Shaping a minibinder against a Pseudomonas NYN domain

The surface we are looking at belongs to an NYN domain-containing protein from Pseudomonas. It offers an exposed strand edge, a neighbouring patch of aromatic side chains, and a long loop near the C-terminus. Our 83-residue binder lays a strand along that edge and sets helices against the rest. All structures and binding outcomes here are computed, not measured.

The target sequence is: MRTAFFVDGYNLFYGLLAGTPYKWLNLKGLLAHVAHIENPQSSIISVDYFTSKLEEKETDVHIAISMYRTATKQAALEVHDRIEQLALASSDTDMTPALKAIREDFPDITIGVILPHRAELNCPSPGSLKEHSHWMRRVISAEELQSHQFPERVPTRKTPAIKPDYW

The starting binder is: SRVYALRFEDDGDDDGDFSYDSRLRRRTLDRAKELFDEFPDDDEAAMVYLNALQSAQPGPDVSEEEVQAGLEYVLAVAEEKRR

Computed backbone of the complex, before any changes:
């Protein structure tokens, strides 16, 4: 299934990465891995990453609009070019109305949810996000984060870039 | 408040067309650098820029020198924060 990912960046970063040694993260690689386990037919087409700075949050509105607009565009495309799955990386229940609307208006689109929760924190799973999704990943393990880091030494033409020791 | 939306595109298939991917990667790289330039103390911004740099394979629109300089910039800011 051709998959577009929509990432609540603040929710993901502070749920998974802040205060951890896993910030050297290959985000596309991790998301593709999780979606493939939950739905083995998944293939990554795009990742839209949304964040806001200086406090006031409007990211949930931007994410919701982007997901719904993506869904509206698919019928006009050739079948092999269509996005078939939308995957949300967020635990924010403010996204529930968007998932409900997409599921009602575009029943052929698969909806996945990836909760950006570390296993050791025992975070609750939002029932409303589960109700309006086809699959949900509830936790991301330390092993999954570790296995999707960029190489500690990143090759360049001159000098390799080295992962910061505090990351 | 400022909202940033960045797209990392990957067809996943053997497209192989560097000219198509280069323009999209160029735009994402520019936007990610703009975010990091404005919030250099923000580890989220650093991670986003790292992802843009690592996705920006050298090609017609992005040189190895620019990717190297971007990675060195992230590392230089990280070193300054430790002090």
């Amino acid at each position: 299934m051709r998959t577009a990912f929509f990432v609540d960046g603040y929710n993901l970063f502070y749920g998974l990465l802040a205060g951890t040694p896993y910030k050297w993260l290959n985000l596309k690689g991790l998301l593709a891995h999780v979606a493939h386990i939950e739905n083995p037919q998944s293939s990554i087409i795009s990742v839209d990453y949304f964040t806001s700075k200086l406090e006031e949050k409007e990211t949930d509105v931007h994410i919701a609009i982007s997901m719904y607009r993506t869904a509206t565009k698919q019928a006009a495309l050739e079948v092999h070019d269509r996005i078939e799955q939308l995957a949300l990386a967020s635990s924010d229940t403010d996204m529930t109305p968007a998932l409900k609307a997409i599921r009602e208006d575009f029943p052929d689109i698969t909806i996945g949810v990836i909760l950006p929760h570390r296993a050791e924190l025992n975070c609750p799973s939002p029932g409303s996000l589960k109700e309006h999704s086809h699959w949900m990943r509830r936790v991301i393990s330390a092993e999954e984060l570790q296995s999707h880091q960029f190489p500690e030494r990143v090759p360049t033409r001159k000098t390799p870039a080295i992962k910061p020791d505090y990351w | 408040s400022r909202v940033y939306a960045l797209r990392f595109e990957d067809d996943g298939d053997d497209d192989g067309d560097f000219s198509y991917d280069s323009r999209l990667r160029r735009r994402t790289l520019d936007r990610a650098k703009e975010l990091f330039d404005e919030f250099p103390d923000d580890d989220e911004a650093a991670m986003v820029y790292l992802n843009a740099l690592q996705s920006a394979q050298p090609g017609p629109d992005v040189s190895e020198e620019e990717v190297q300089a971007g990675l060195e910039y992230v590392l230089a800011v990280a070193e300054e924060k430790r002090r």

Each variant makes substitutions in the working design, the best binder so far, and is compared with it.

We begin with N51I and E64W, and computed binding holds steady. In the binder's second helix, isoleucine gives up the asparagine's hydrogen bonds to the backbone of target L25 and L27. The tryptophan reaches target R157, so a gain may be offsetting a loss. Neither is kept.

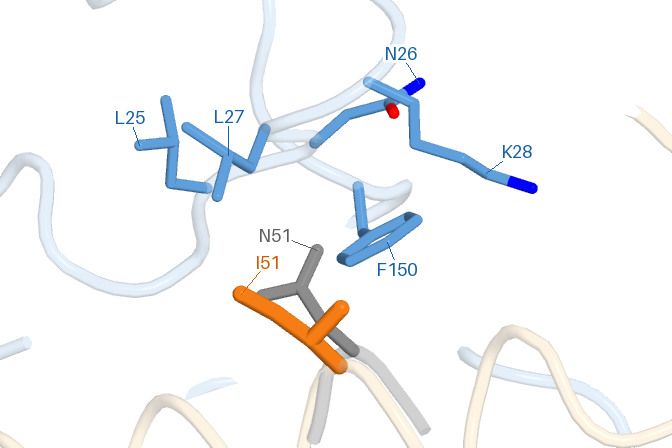
Binder N51I beside target L25, L27 and F150, with the old side chain gray, the new one orange and target residues blue. Here and below, any dashes link polar atoms that lie close in one sampled model; the discussion ignores those that don't recur across predictions.

With S1R, A5S and E44R, the predicted effect is negative, and we drop them. The binder's glutamate hydrogen-bonds to target Y49 and T51 and forms a salt bridge with K53. Arginine loses these and lies against target Y10, F13 and Y14, plausibly disfavored by the nearby lysine. S1R also forfeits a hydrogen bond to target E56, so the cost may be shared.

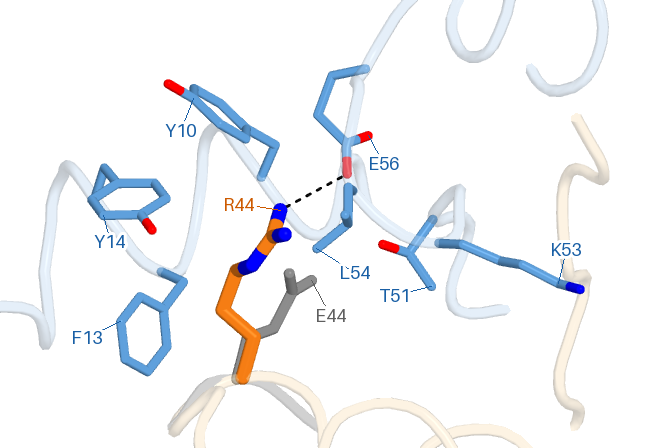
Binder E44R with target Y10, F13, Y14, T51 and K53.

Together, L6F, D15G and L75V are predicted to boost binding. On the binder's strand, phenylalanine retains the backbone pairing with target Y49 and adds packing against it. In the third helix, valine trades target P164 for W24, while position 15 stays clear of the target. The new hydrophobic contacts may explain the gain, and all three substitutions enter the working design.

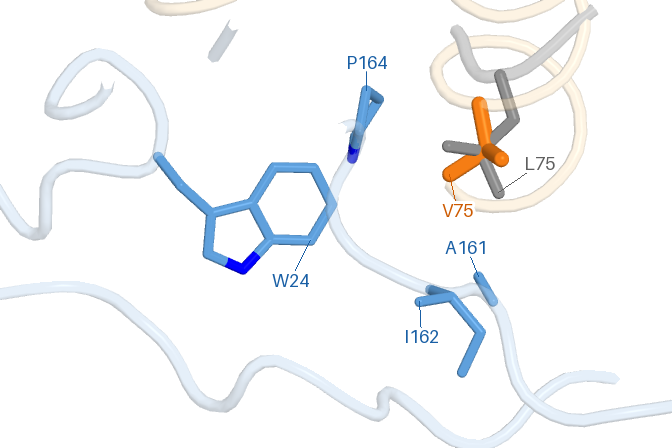
Binder L75V among target W24, A161 and P164.

Q54A and E79I leave predicted binding level and are set aside. Alanine still meets target F150, suggesting that the glutamine's length is dispensable. Binder position 79 only grazes target Y166 with either side chain.

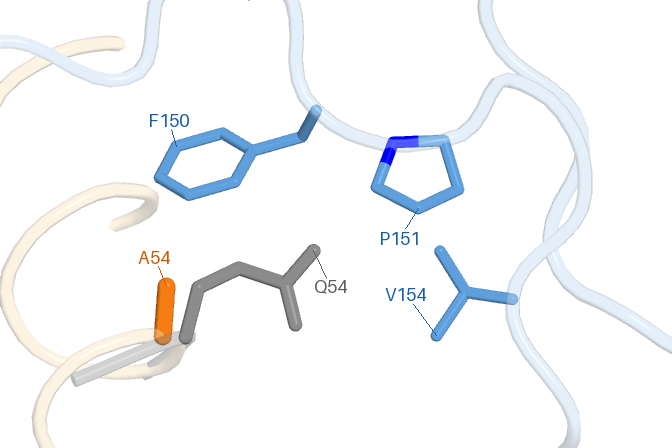
Binder Q54A near target F150, P151 and V154.

V48I, A69E and K81E are predicted to be tolerated, without benefit, so the working design stands. Isoleucine rests against target Y49 as valine does. The new glutamates replace residues at the fringe of the interface and find no lasting partner.

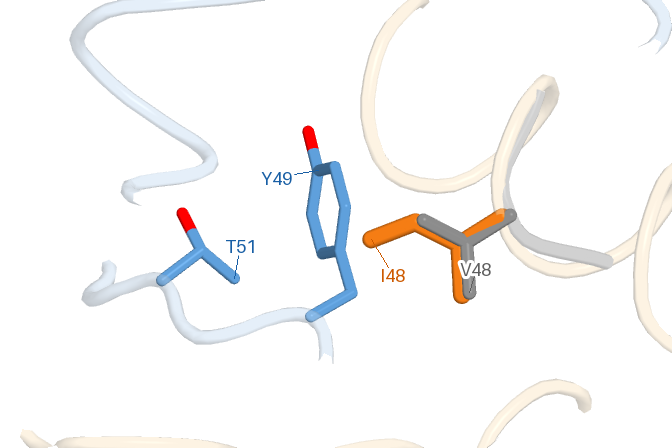
Binder V48I beside target Y49 and T51.

Next come S1T, R7E and E44I, and computed binding goes down. On the binder's strand, R7E replaces a salt bridge to target D48 with neighbouring negative charges. E44I preserves packing against target F13, Y49 and T51, but loses the hydrogen bonds and the bridge to K53. Either could be responsible, and we keep none.

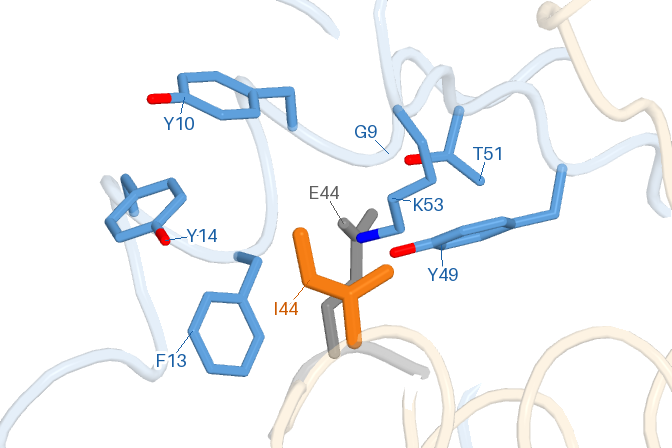
Binder E44I with target Y10, F13, Y49, T51 and K53.

For E9M, D42E and E44F, predicted binding is essentially unchanged. Methionine adds contact with target S46, and the lengthened acid at binder position 42 still pairs with target K53. Phenylalanine loses the polar bonds of binder E44 but lies against target F13, T51, S52 and K53, so packing may compensate. The working design retains E44.

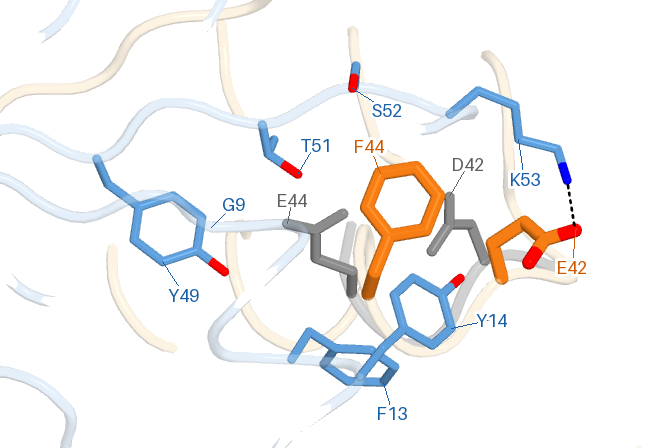
Binder E44F and D42E near target F13, T51, S52 and K53.

The variant with R2Y, R7M and D43Y is expected to be a far weaker binder and is discarded. Tyrosine at binder position 43 extends its contacts to target Y166 and W167. However, methionine cannot form the salt bridge to target D48, and backbone bonds from binder positions 2 and 4 to target K53 and T51 disappear. Disturbed strand pairing is a plausible cause.

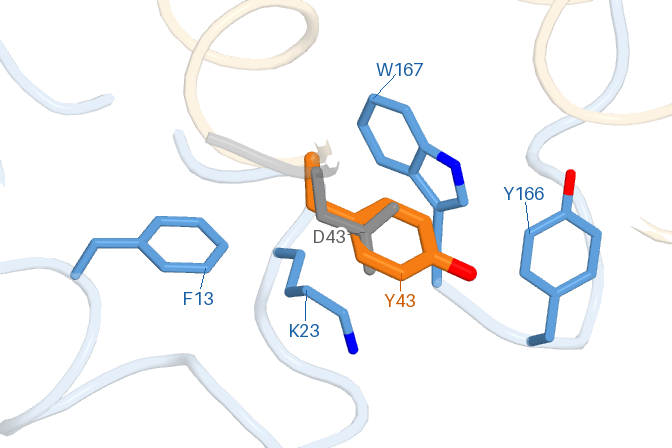
Binder D43Y among target F13, K23, Y166 and W167.

D10W, E72L and R82E have a neutral predicted effect and are not adopted. The loop tryptophan adds contact with target K28, S46 and V47. Meanwhile, leucine gives up polar bonds to target T156 and R157, and the new glutamate sits near target D165, a like charge. These changes may cancel.

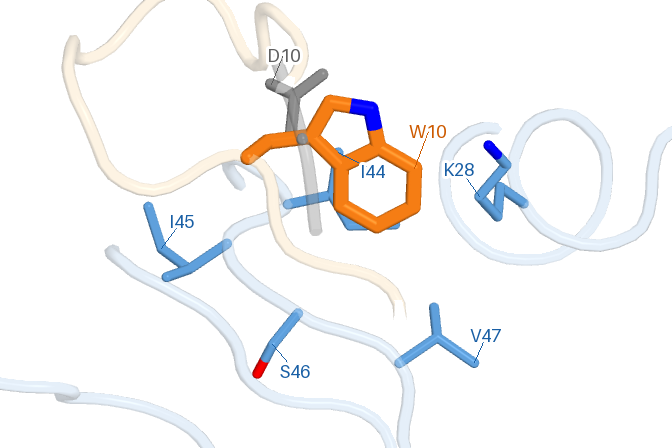
Binder D10W beside target K28, I44, I45, S46 and V47.

With Q68E, E72A and V74I in the third helix, computed binding stays about the same, and we move on without them. Binder position 68 shifts from target T156 and R157 to P155, and position 74 from target W167 to W24. Alanine removes the polar bonds to T156 and R157, which again appear expendable.

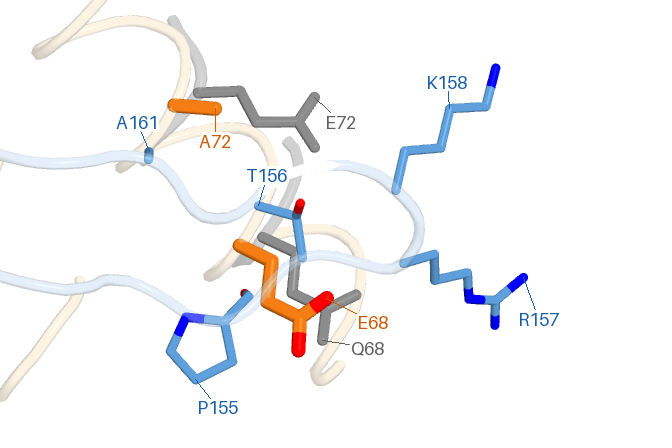
Binder Q68E and E72A near target P155, T156, R157 and A161.

Now take E9L and A78I: computed binding goes up. Leucine preserves the binder's backbone hydrogen bond to target K28. Isoleucine touches target P164 and W167 as alanine does, while losing a backbone bond to Y166. Elsewhere, binder R7, F8 and D43 gain contact with target S46, K28 and W167, respectively. Those gains also appear in a neutral variant, so the contacts leave this result unexplained. Both substitutions join the working design.

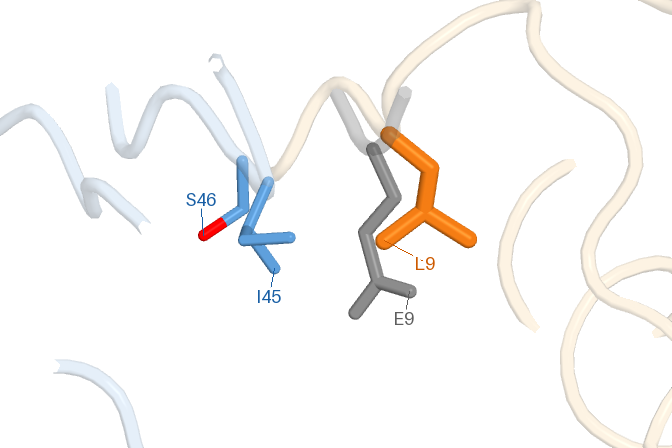
Binder E9L beside target I45 and S46.

V3I and F6Y, both on the strand, are predicted to diminish binding and are left out. Isoleucine still meets target H62, and tyrosine retains the contacts with target Y49. No lost contact accounts for this, though the added bulk or hydroxyl may fit poorly.

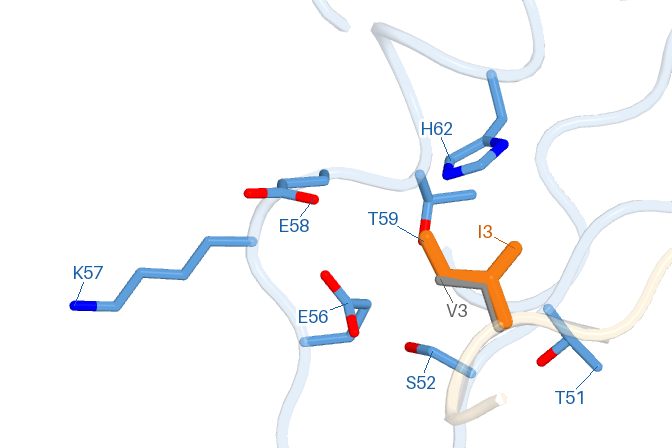
Binder V3I near target E58, T59 and H62.

M47F, Q54F and E72A make little predicted difference and are not retained. Binder position 47 adds target L17, L25 and L27 to its contacts, and position 54 adds target W24, P151 and V154. Alanine loses touch with target T156. Broader hydrophobic coverage brings no net gain in this combination.

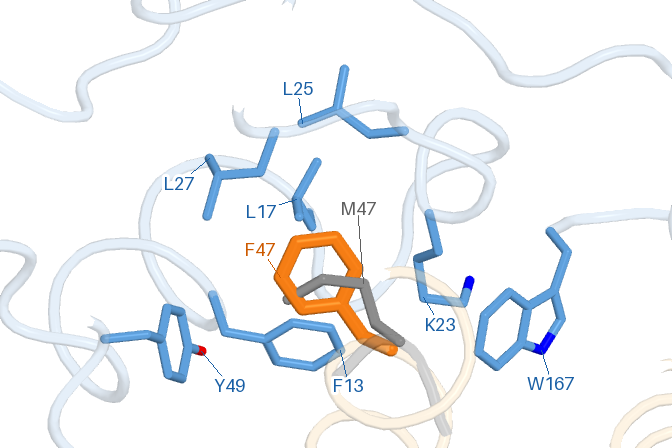
Binder M47F among target F13, L17, L25, L27 and Y49.

N51Q and R82H are predicted to be tolerated, with no advantage that would carry them forward. Glutamine preserves the amide's hydrogen bonds to the backbone of target L25 and L27. Histidine settles against target Y166, which arginine only brushes.

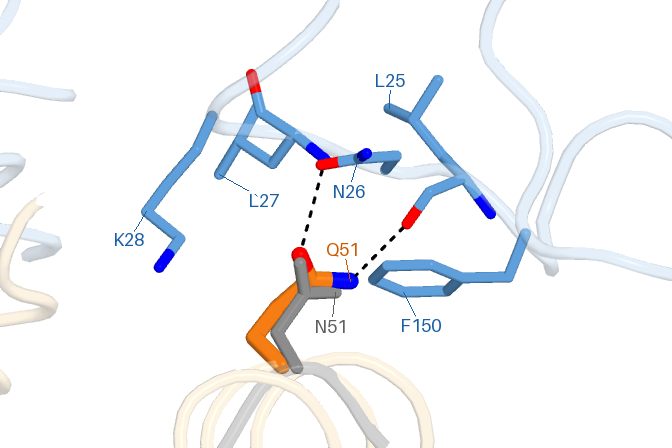
Binder N51Q beside target L25, L27 and F150.

For D10T, E44P and E65R, the predicted effect is negative, so the working design stands. Threonine adds a hydrogen bond to the backbone of target I44, but proline loses the glutamate's contacts with target Y49, T51 and K53 and may distort the binder's second helix. The new arginine also approaches target R157, a possible source of repulsion.

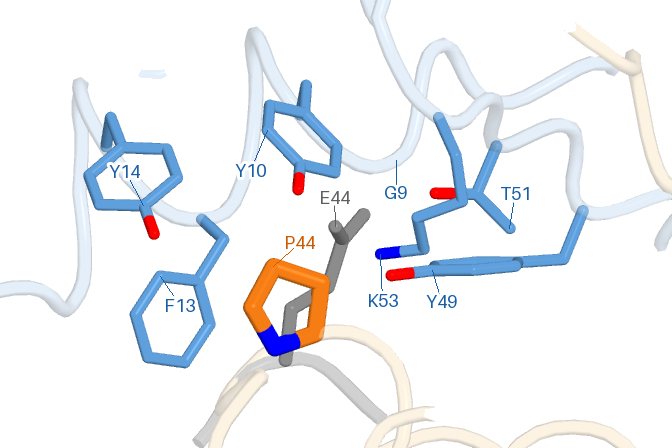
Binder E44P with target Y10, F13, Y14, Y49, T51 and K53.

D14E, L35F and Q54F leave computed binding much as it is and are passed over. Binder position 14 remains off the interface. In the first helix, phenylalanine adds target T51 to its contact with K53, while position 54 spreads from target F150 to P151 and V154. Binder R2 loses its backbone pairing with target K53, perhaps offsetting the extra packing.

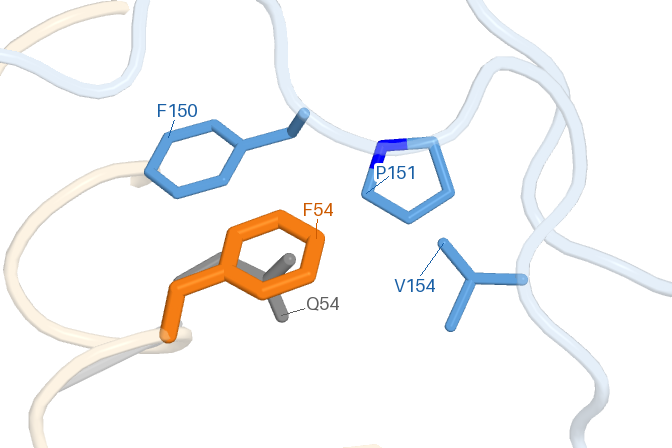
Binder Q54F near target F150, P151 and V154.

With D42Q and V75A, no change in binding is predicted, and neither is kept. Glutamine replaces the salt bridge to target K53 with a hydrogen bond, which seems to suffice. Alanine contacts target A161 instead of W24, suggesting that the valine's contact is optional.

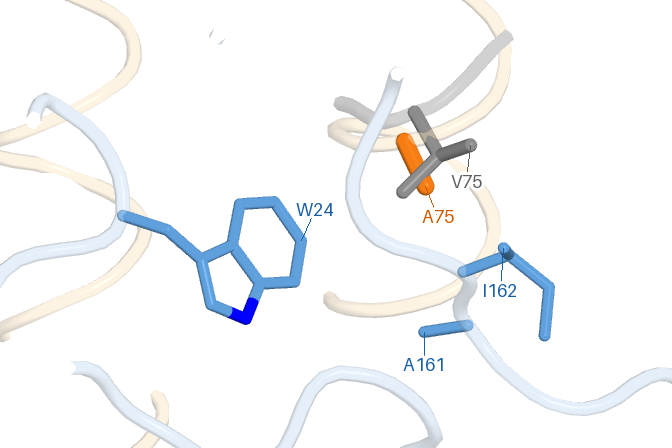
Binder V75A among target W24, A161 and I162.

The best design overall therefore carries L6F, E9L, D15G, L75V and A78I, and is expected to be a stronger binder than the start, with a confidently predicted interface.

Its sequence is: SRVYAFRFLDDGDDGGDFSYDSRLRRRTLDRAKELFDEFPDDDEAAMVYLNALQSAQPGPDVSEEEVQAGLEYVVAVIEEKRR

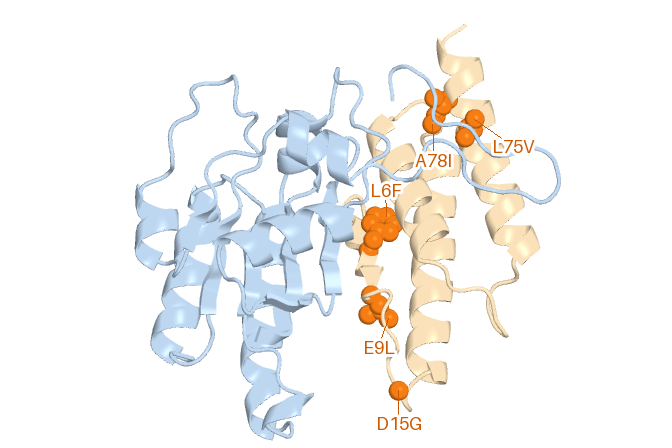
The whole final complex, with the target pale blue, the binder pale orange and the side chains that differ from the start as orange spheres.

So what does this target want? The predictions favor a binder strand whose positions 4, 6, 8 and 10 pair with the backbone of target T51, Y49, V47 and I45. They favor valine at binder position 3, phenylalanine at 6 and arginine at 7, facing target D48. At binder position 44, they favor a side chain that reaches both target T51 and K53, as glutamate and phenylalanine do, with an acid or amide at 42 also meeting K53.

Hydrophobic residues at binder positions 47 and 50 cover the aromatic patch around target F13, Y49, W24 and F150. The best predictions also have leucine at binder position 9, and valine at 75 and isoleucine at 78 against target W24, P164 and W167. Binder positions 51, 54 and 72 look more permissive.

The predictions argue against disturbing the strand pairing, replacing binder R7, combining V3I with F6Y, or putting arginine, isoleucine or proline at binder position 44. Because the substitutions come in groups, these preferences remain inferences from combinations.